User: The target is a bacterial homeodomain-like domain-containing protein.

Target sequence: MPESYLGVLGIAEALGVSRHAVHKWRTRHPDGSDHPFPEPDVEVDGAPGWRPDRIGDIVRWRDSLPGRGAGGGRPSLARQEYLKEAAARGLDREEAMRTLAAFAVEFPEMTEQELCAWLVGKWRH

Starting minibinder: NPDAEDAKAVKQYTDLMFDVITLAIKNPEEFLEKYDELREKLEAFKEKTDPEEVDRALRYLEREAQ

In silico complex, binder last:
Amino acid sequence: MPESYLGVLGIAEALGVSRHAVHKWRTRHPDGSDHPFPEPDVEVDGAPGWRPDRIGDIVRWRDSLPGRGAGGGRPSLARQEYLKEAAARGLDREEAMRTLAAFAVEFPEMTEQELCAWLVGKWRH
Amino acid sequence: NPDAEDAKAVKQYTDLMFDVITLAIKNPEEFLEKYDELREKLEAFKEKTDPEEVDRALRYLEREAQ
Repeated sequence: MPESYLGVLGIAEALGVSRHAVHKWRTRHPDGSDHPFPEPDVEVDGAPGWRPDRIGDIVRWRDSLPGRGAGGGRPSLARQEYLKEAAARGLDREEAMRTLAAFAVEFPEMTEQELCAWLVGKWRH
Repeated sequence: NPDAEDAKAVKQYTDLMFDVITLAIKNPEEFLEKYDELREKLEAFKEKTDPEEVDRALRYLEREAQ
């Protein structure tokens, strides 16, 4: 029997966030990144679907992101990795911090730890 | 498919803002040369993604161009 599936809007409603936040999670944590967003169980005409019991997986995924509970009391691990990658890309520390601050203003729903991980992912892929 | 279109728009916008911010910081002279082009690209996203987010990006552009 076919099972009921949640689309992006359904995930968003279940977690109390906007659909844009879910799309941003998928875009900024793609397959092959350091912390990929949980893959859908089905895809119909490009529309992703998750089983309702995958909500727990998505919550655990979000809770395990760098800086949301990872490392417990190591608040700068994500920043240290970001600064190392930025330096490899030719950004000095001031430029790297200005970049991070600009993204924090533009994407205010992301924590610093999430932004650092996302920027590292963008440069590596 | 509206979910696929939304996801594509968010991805295109996110990639554009990554390019805009990195350009503004690393090569401000080129940023100023491309200012009108970048503004036009960002304004086109008001219809496709979160318009409040696009308005913030446009304010960023204006601030960095001063």

Model: All structures and binding changes here are computed, reflecting how a prediction model judges each variant's interface, and none is measured.

User: What does mutating the binder's Thr22 to Ile do?

Model: Predicted affinity rises, and this candidate becomes the parent. In helix 1, Thr22 has no steady target contact, while Ile grazes the target's Leu91, Thr99 and Trp123. A greasier side chain probably suits this largely nonpolar patch.

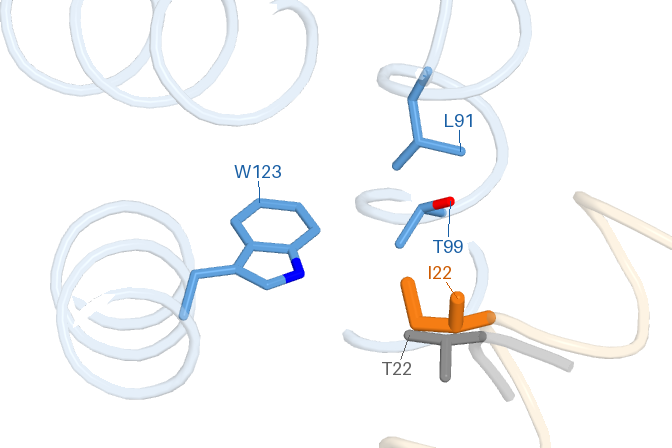
Thr22 to Ile near Leu91, Thr99 and Trp123, with the old side chain gray, the new orange and target residues blue. Only one of the repeated predictions is pictured each time, with dashes for its possible hydrogen bonds; the text goes by what most predictions agree on, which may be fewer bonds.

User: What about Asp3 to Tyr with Thr14 to Glu?

Model: The pair is predicted to strengthen binding and is carried forward. Asp3 rests against target Val8, and the broader Tyr ring also reaches Ala47 and Pro48. Glu14 keeps threonine's contact with target Trp118 and adds a salt bridge to Arg28. Nearby, binder Tyr13 gains a hydrogen bond to target Glu106. Either mutation could be responsible.

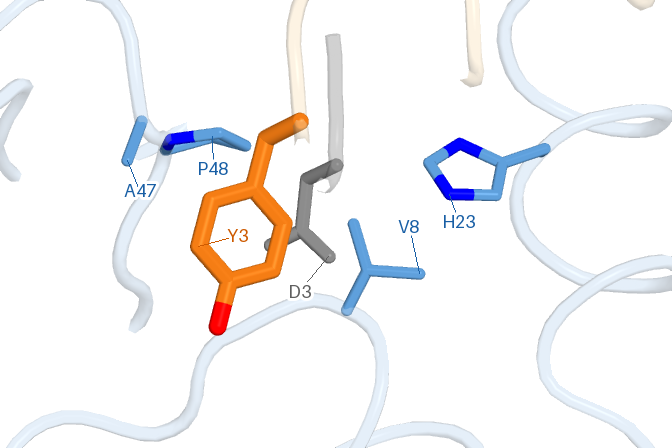
Asp3 to Tyr, with target Val8, His23, Ala47 and Pro48.

User: And Ile25 to Met with Arg63 to Tyr?

Model: This candidate comes out far behind in the prediction. Met25 trades isoleucine's contact with target Glu95 for Thr99. In helix 3, Tyr63 loses arginine's light touch on target Val105, and binder Glu64 loses its salt bridge to target Arg98. The blame cannot be divided.

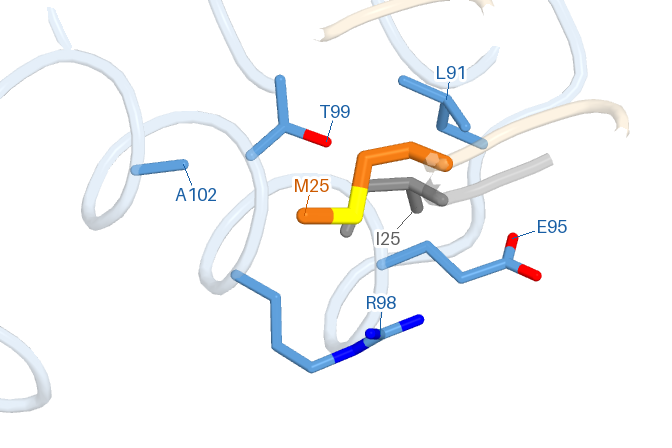
Ile25 to Met, with target Leu91, Glu95, Arg98, Thr99 and Ala102.

User: How does Ala7 to Gly fare?

Model: Predicted affinity is about unchanged, so the parent stays. Both residues only skim the target's His23 and Thr27, suggesting that the methyl group contributes little.

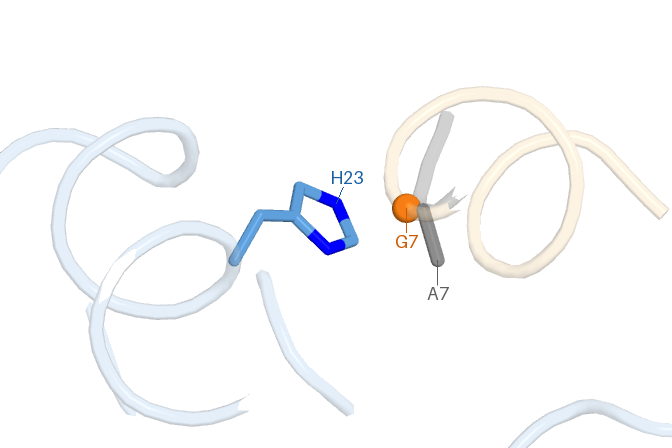
Ala7 to Gly beside target His23.

User: Ile21 to Val?

Model: It comes out ahead in the prediction and becomes the new parent. Val keeps isoleucine's packing against target Ala102 and Phe103 and adds Thr99. The smaller side chain may let helix 1 settle better, since binder Glu14 also gains a hydrogen bond to target Trp118, and binder Phe18 now leans on that ring.

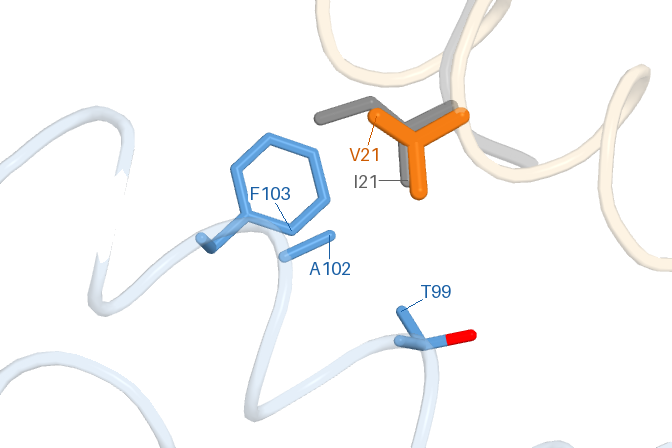
Ile21 to Val, with target Thr99, Ala102 and Phe103.

User: What happens with Glu53 to Asp?

Model: Predicted affinity falls sharply. From helix 3, Glu53 forms salt bridges with target Lys24 and Arg28. Asp keeps the Lys24 bridge but loses Arg28, while still lying near the target's acidic Glu106 and Glu109. It is probably too short to reach both positive partners.

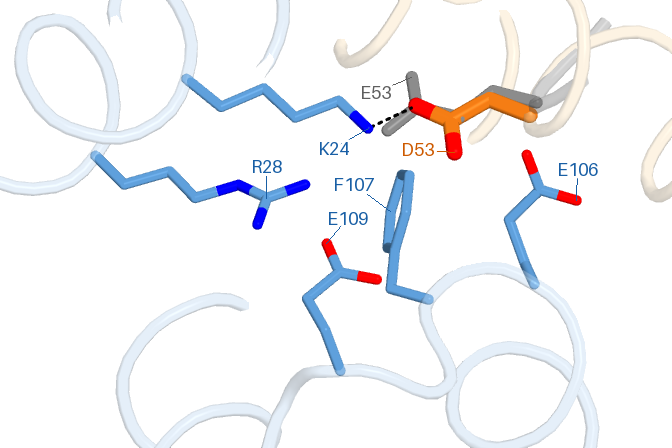
Glu53 to Asp, with target Lys24, Arg28, Glu106, Phe107 and Glu109.

User: Ala7 to Thr together with Glu14 to Ala?

Model: Together they are predicted to weaken binding. Thr7 skims the same target residues as alanine. Ala14 gives up the salt bridge to target Arg28 and the hydrogen bond to Trp118, which makes it the likelier cause, though it is not tested alone.

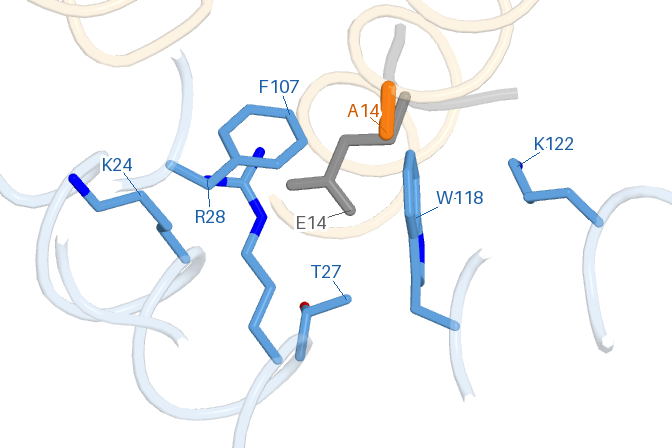
Glu14 to Ala, with target Lys24, Thr27, Arg28, Phe107, Trp118 and Lys122.

User: How about Ile22 to Ser and Glu53 to Arg?

Model: The candidate lands far behind in the prediction. The binder shifts, and Ser22 loses isoleucine's light contacts. Arg53 pairs with target Glu109 but forfeits the bridges to Lys24 and Arg28, which would tend to repel it. Both mutations may contribute.

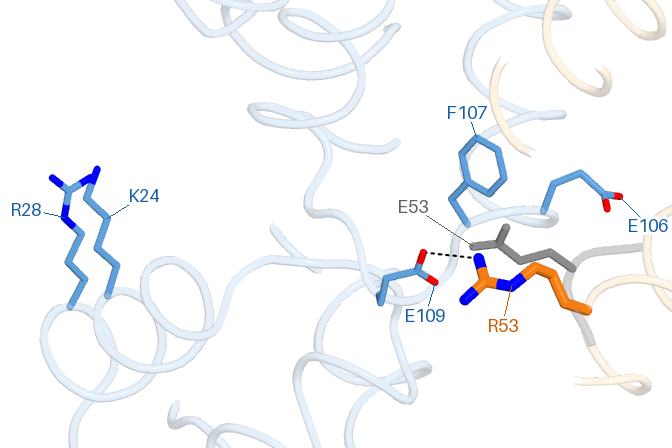
Glu53 to Arg, with target Lys24, Arg28, Glu106, Phe107 and Glu109.

User: What does Tyr13 to Leu do?

Model: It is predicted to weaken binding greatly. Tyr13, in helix 1, hydrogen bonds to target Glu106, whereas Leu has no hydroxyl and finds no steady contact. The binder also moves, so that bond may help fix its position.

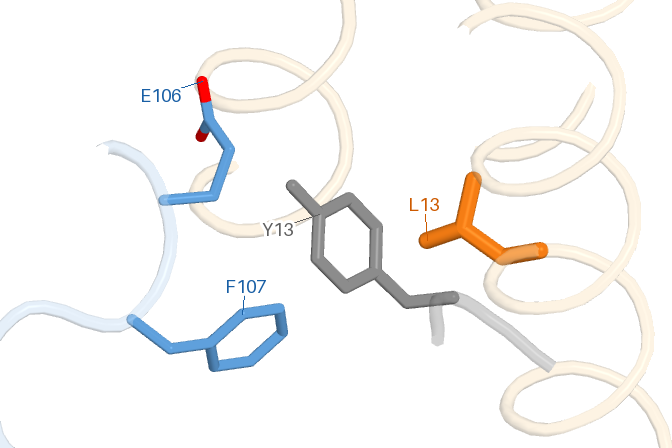
Tyr13 to Leu, with target Glu106 and Phe107.

User: And Ile25 to Glu?

Model: Predicted affinity falls steeply. Ile25 lies against target Glu95, Arg98 and Thr99. Glu gains a salt bridge to Arg98, but loses Thr99 and puts negative charge beside Glu95. Repulsion and lost nonpolar packing plausibly outweigh the new bridge.

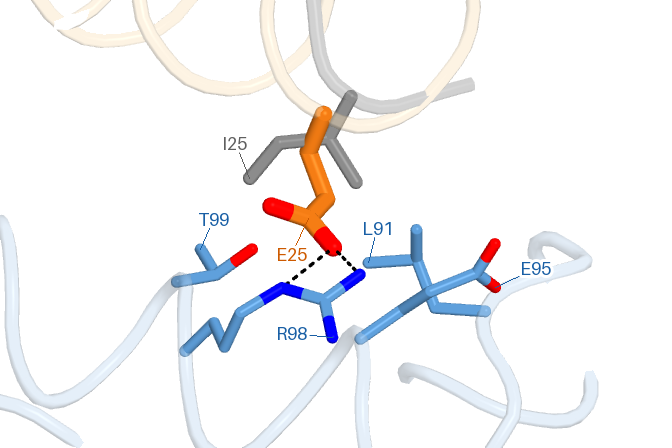
Ile25 to Glu, with target Leu91, Glu95, Arg98 and Thr99.

User: Asp50 to Gly with Arg56 to Lys?

Model: These come out far behind in the prediction. In the loop before helix 3, Gly50 loses aspartate's contacts with target His20 and its salt bridge to Lys24. Arg56 hydrogen bonds to the backbone of target Val105 and Glu106, while Lys merely brushes Val105. Lysine keeps the charge but lacks arginine's broad hydrogen-bonding tip, though either loss could explain the result.

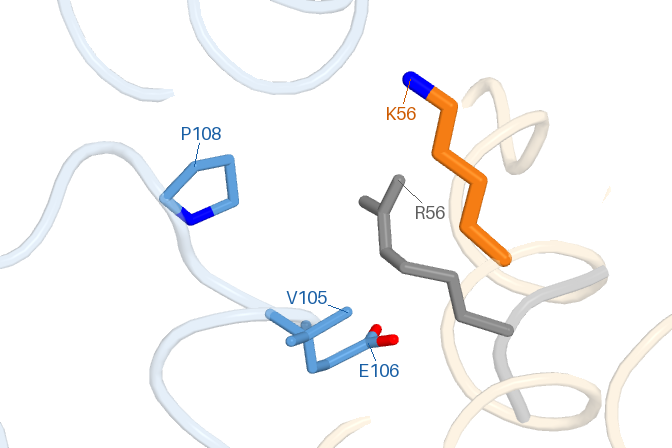
Arg56 to Lys, with target Val105, Glu106 and Pro108.

User: What about Asp15 to Asn plus Val54 to Asn?

Model: There is a large fall in predicted affinity. Neutral Asn15 turns a salt bridge with target Lys122 into a simple hydrogen bond. Asn54 loses valine's faint contact with target Glu106 and might also unsettle helix 3. Their effects cannot be separated.

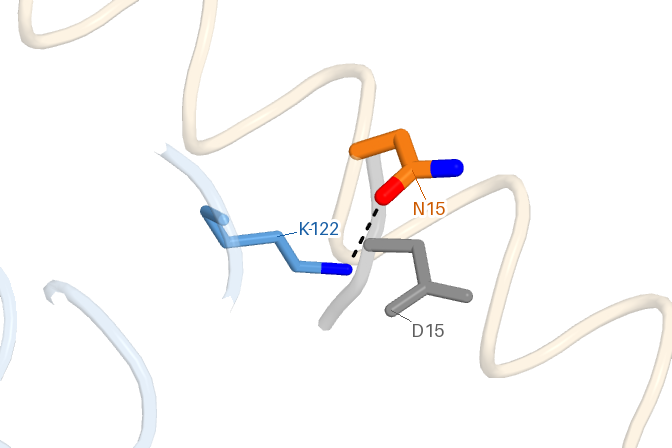
Asp15 to Asn beside target Lys122.

User: Arg56 to Glu and Glu64 to Asn?

Model: This combination is predicted to weaken binding. Glu56 still sits against target Val105 and Glu106, but cannot donate arginine's hydrogen bonds to their backbone. Asn64 loses the salt bridge to target Arg98, so both mutations remove polar links from helix 3.

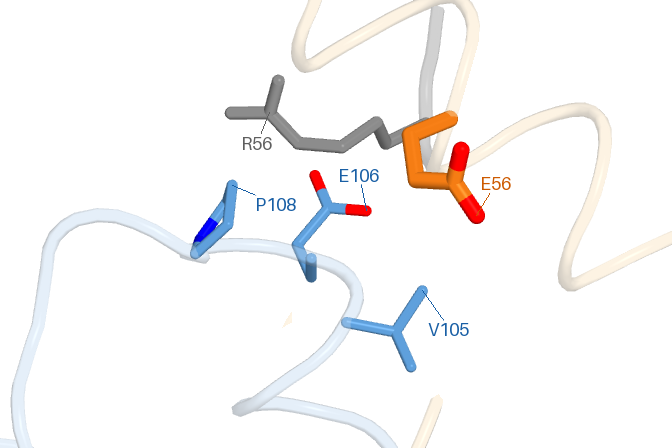
Arg56 to Glu, with target Val105, Glu106 and Pro108.

User: How does Phe18 to Arg fare?

Model: It comes out far behind in the prediction, and the model cannot place the binder with confidence. In the parent, Phe18 nestles among target Phe103, Trp118, Leu119, Lys122 and Trp123. Arginine's contacts are unknown, but a positive charge probably fits poorly in that hydrophobic pocket.

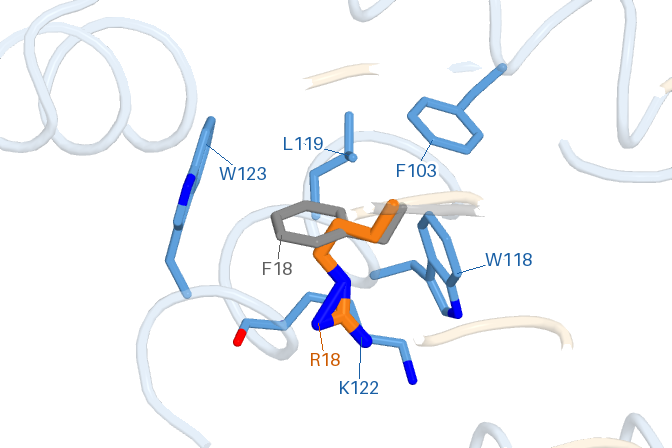
Phe18 to Arg laid onto the parent's pose, with target Phe103, Trp118, Leu119, Lys122 and Trp123.

User: Val21 to Leu with Glu53 to Met?

Model: Predicted affinity falls a long way. The binder shifts, and Leu21 retains target Phe103 but loses Thr99 and Ala102. Uncharged Met53 cannot bridge to target Lys24 or Arg28 and only grazes Glu106 and Phe107. Poor fit and lost charge may both matter.

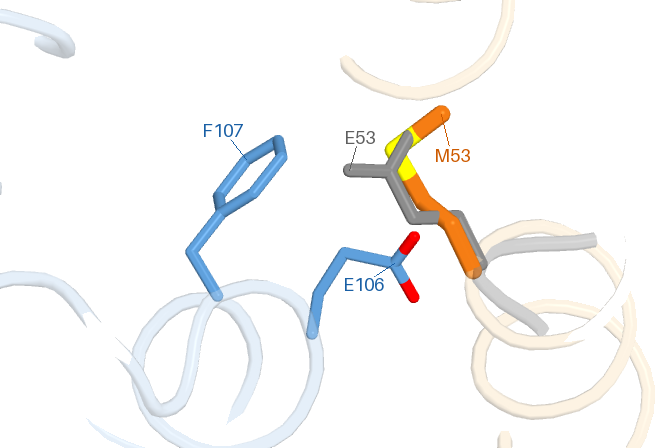
Glu53 to Met, with the parent laid onto the new pose, beside target Glu106 and Phe107.

User: And Ala57 to Gly?

Model: The mutation is predicted to weaken binding. Both residues make the same backbone hydrogen bond to target Glu106, so the contacts do not explain it. Glycine's flexibility may loosen helix 3.

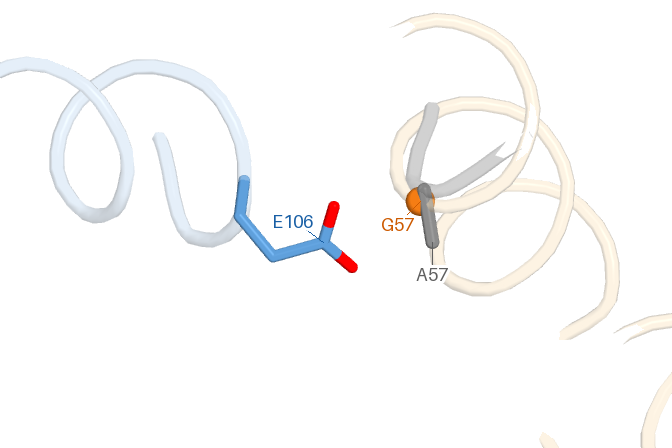
Ala57 to Gly beside target Glu106.

User: What does Glu14 to Tyr do?

Model: Predicted affinity falls markedly. The ring lies against target Phe107 and Trp118, but the salt bridge to Arg28 and the hydrogen bond to Trp118 disappear. Aromatic packing seems a poor substitute for the carboxylate here.

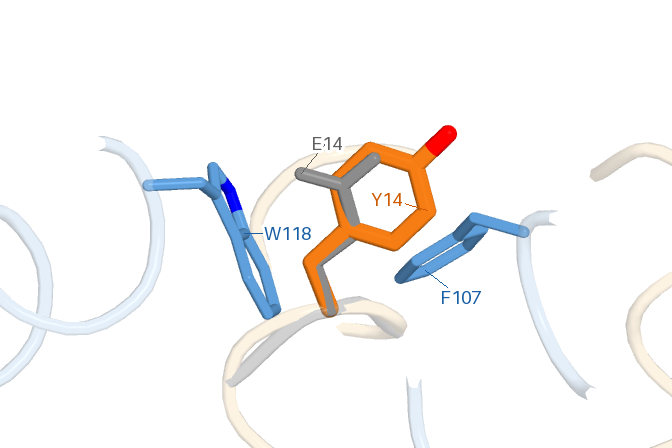
Glu14 to Tyr, with the parent laid onto the new pose, beside target Phe107 and Trp118.

User: Pro51 to His with Arg56 to Asp?

Model: The pair comes out far behind in the prediction. His51 loses proline's slight contact with target His20 at the start of helix 3. Short, acidic Asp56 only brushes target Glu106, losing arginine's backbone hydrogen bonds and its packing against Pro108. Neither mutation is tested alone.

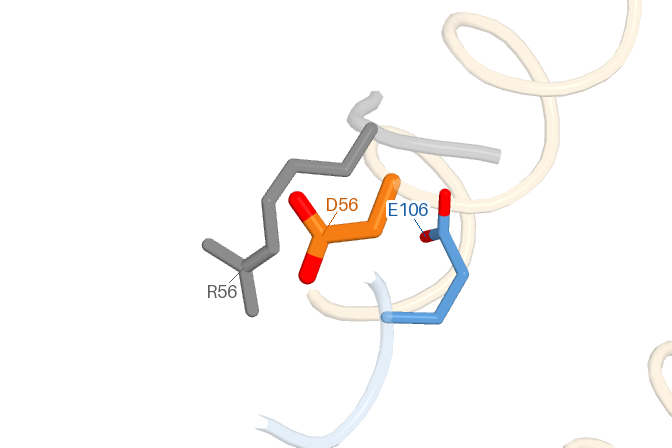
Arg56 to Asp, with the parent laid onto the new pose, beside target Glu106.

User: Lys11 to Glu with Ile22 to Thr?

Model: Predicted affinity falls. Glu11 removes a like-charge pairing with target Lys122 but forms no salt bridge. Thr22 gives up the contacts with target Leu91, Thr99 and Trp123. That reverses an earlier gain and could account for the drop, leaving the effect of Glu11 uncertain.

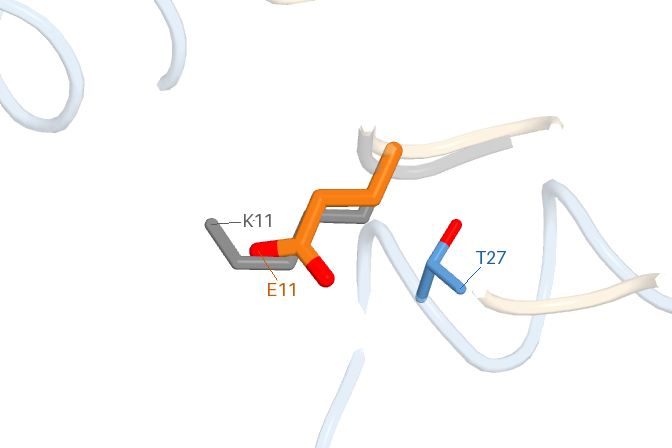
Lys11 to Glu beside target Thr27.

User: Which design is best overall, and what does this target want?

Model: The best is the parent carrying Asp3 to Tyr, Thr14 to Glu, Ile21 to Val and Thr22 to Ile. It comes out far ahead of the start in the prediction, with a confidently modelled interface.

Final sequence: NPYAEDAKAVKQYEDLMFDVVILAIKNPEEFLEKYDELREKLEAFKEKTDPEEVDRALRYLEREAQ

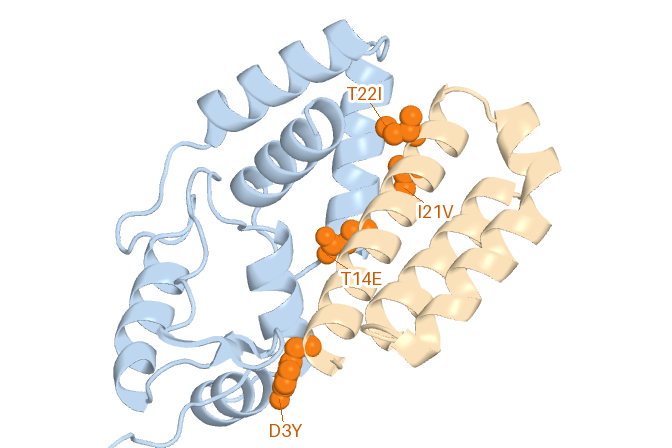
The final complex, with the target pale blue, the binder pale orange and the mutated side chains as orange spheres.

The predictions favor a nonpolar stretch along the binder's helix 1: Phe18 in the pocket lined by target Phe103, Trp118 and Trp123, a compact Val21, and Ile at 22 and 25. Tyr3 adds packing against target Ala47 and Pro48, though its own benefit is not isolated.

Around these, they favor polar groups with the right reach: binder Glu14 for target Arg28 and Trp118, Glu53 for target Lys24 and Arg28, and Tyr13 for target Glu106. Binder Arg56, Asp15, Asp50 and Glu64 also look worth keeping, but that evidence comes only from paired mutations.

The predictions argue against arginine at binder position 18, an acid at 25, a shorter acid at 53, glycine at 57, and trading the polar contacts of 13 or 14 for nonpolar bulk.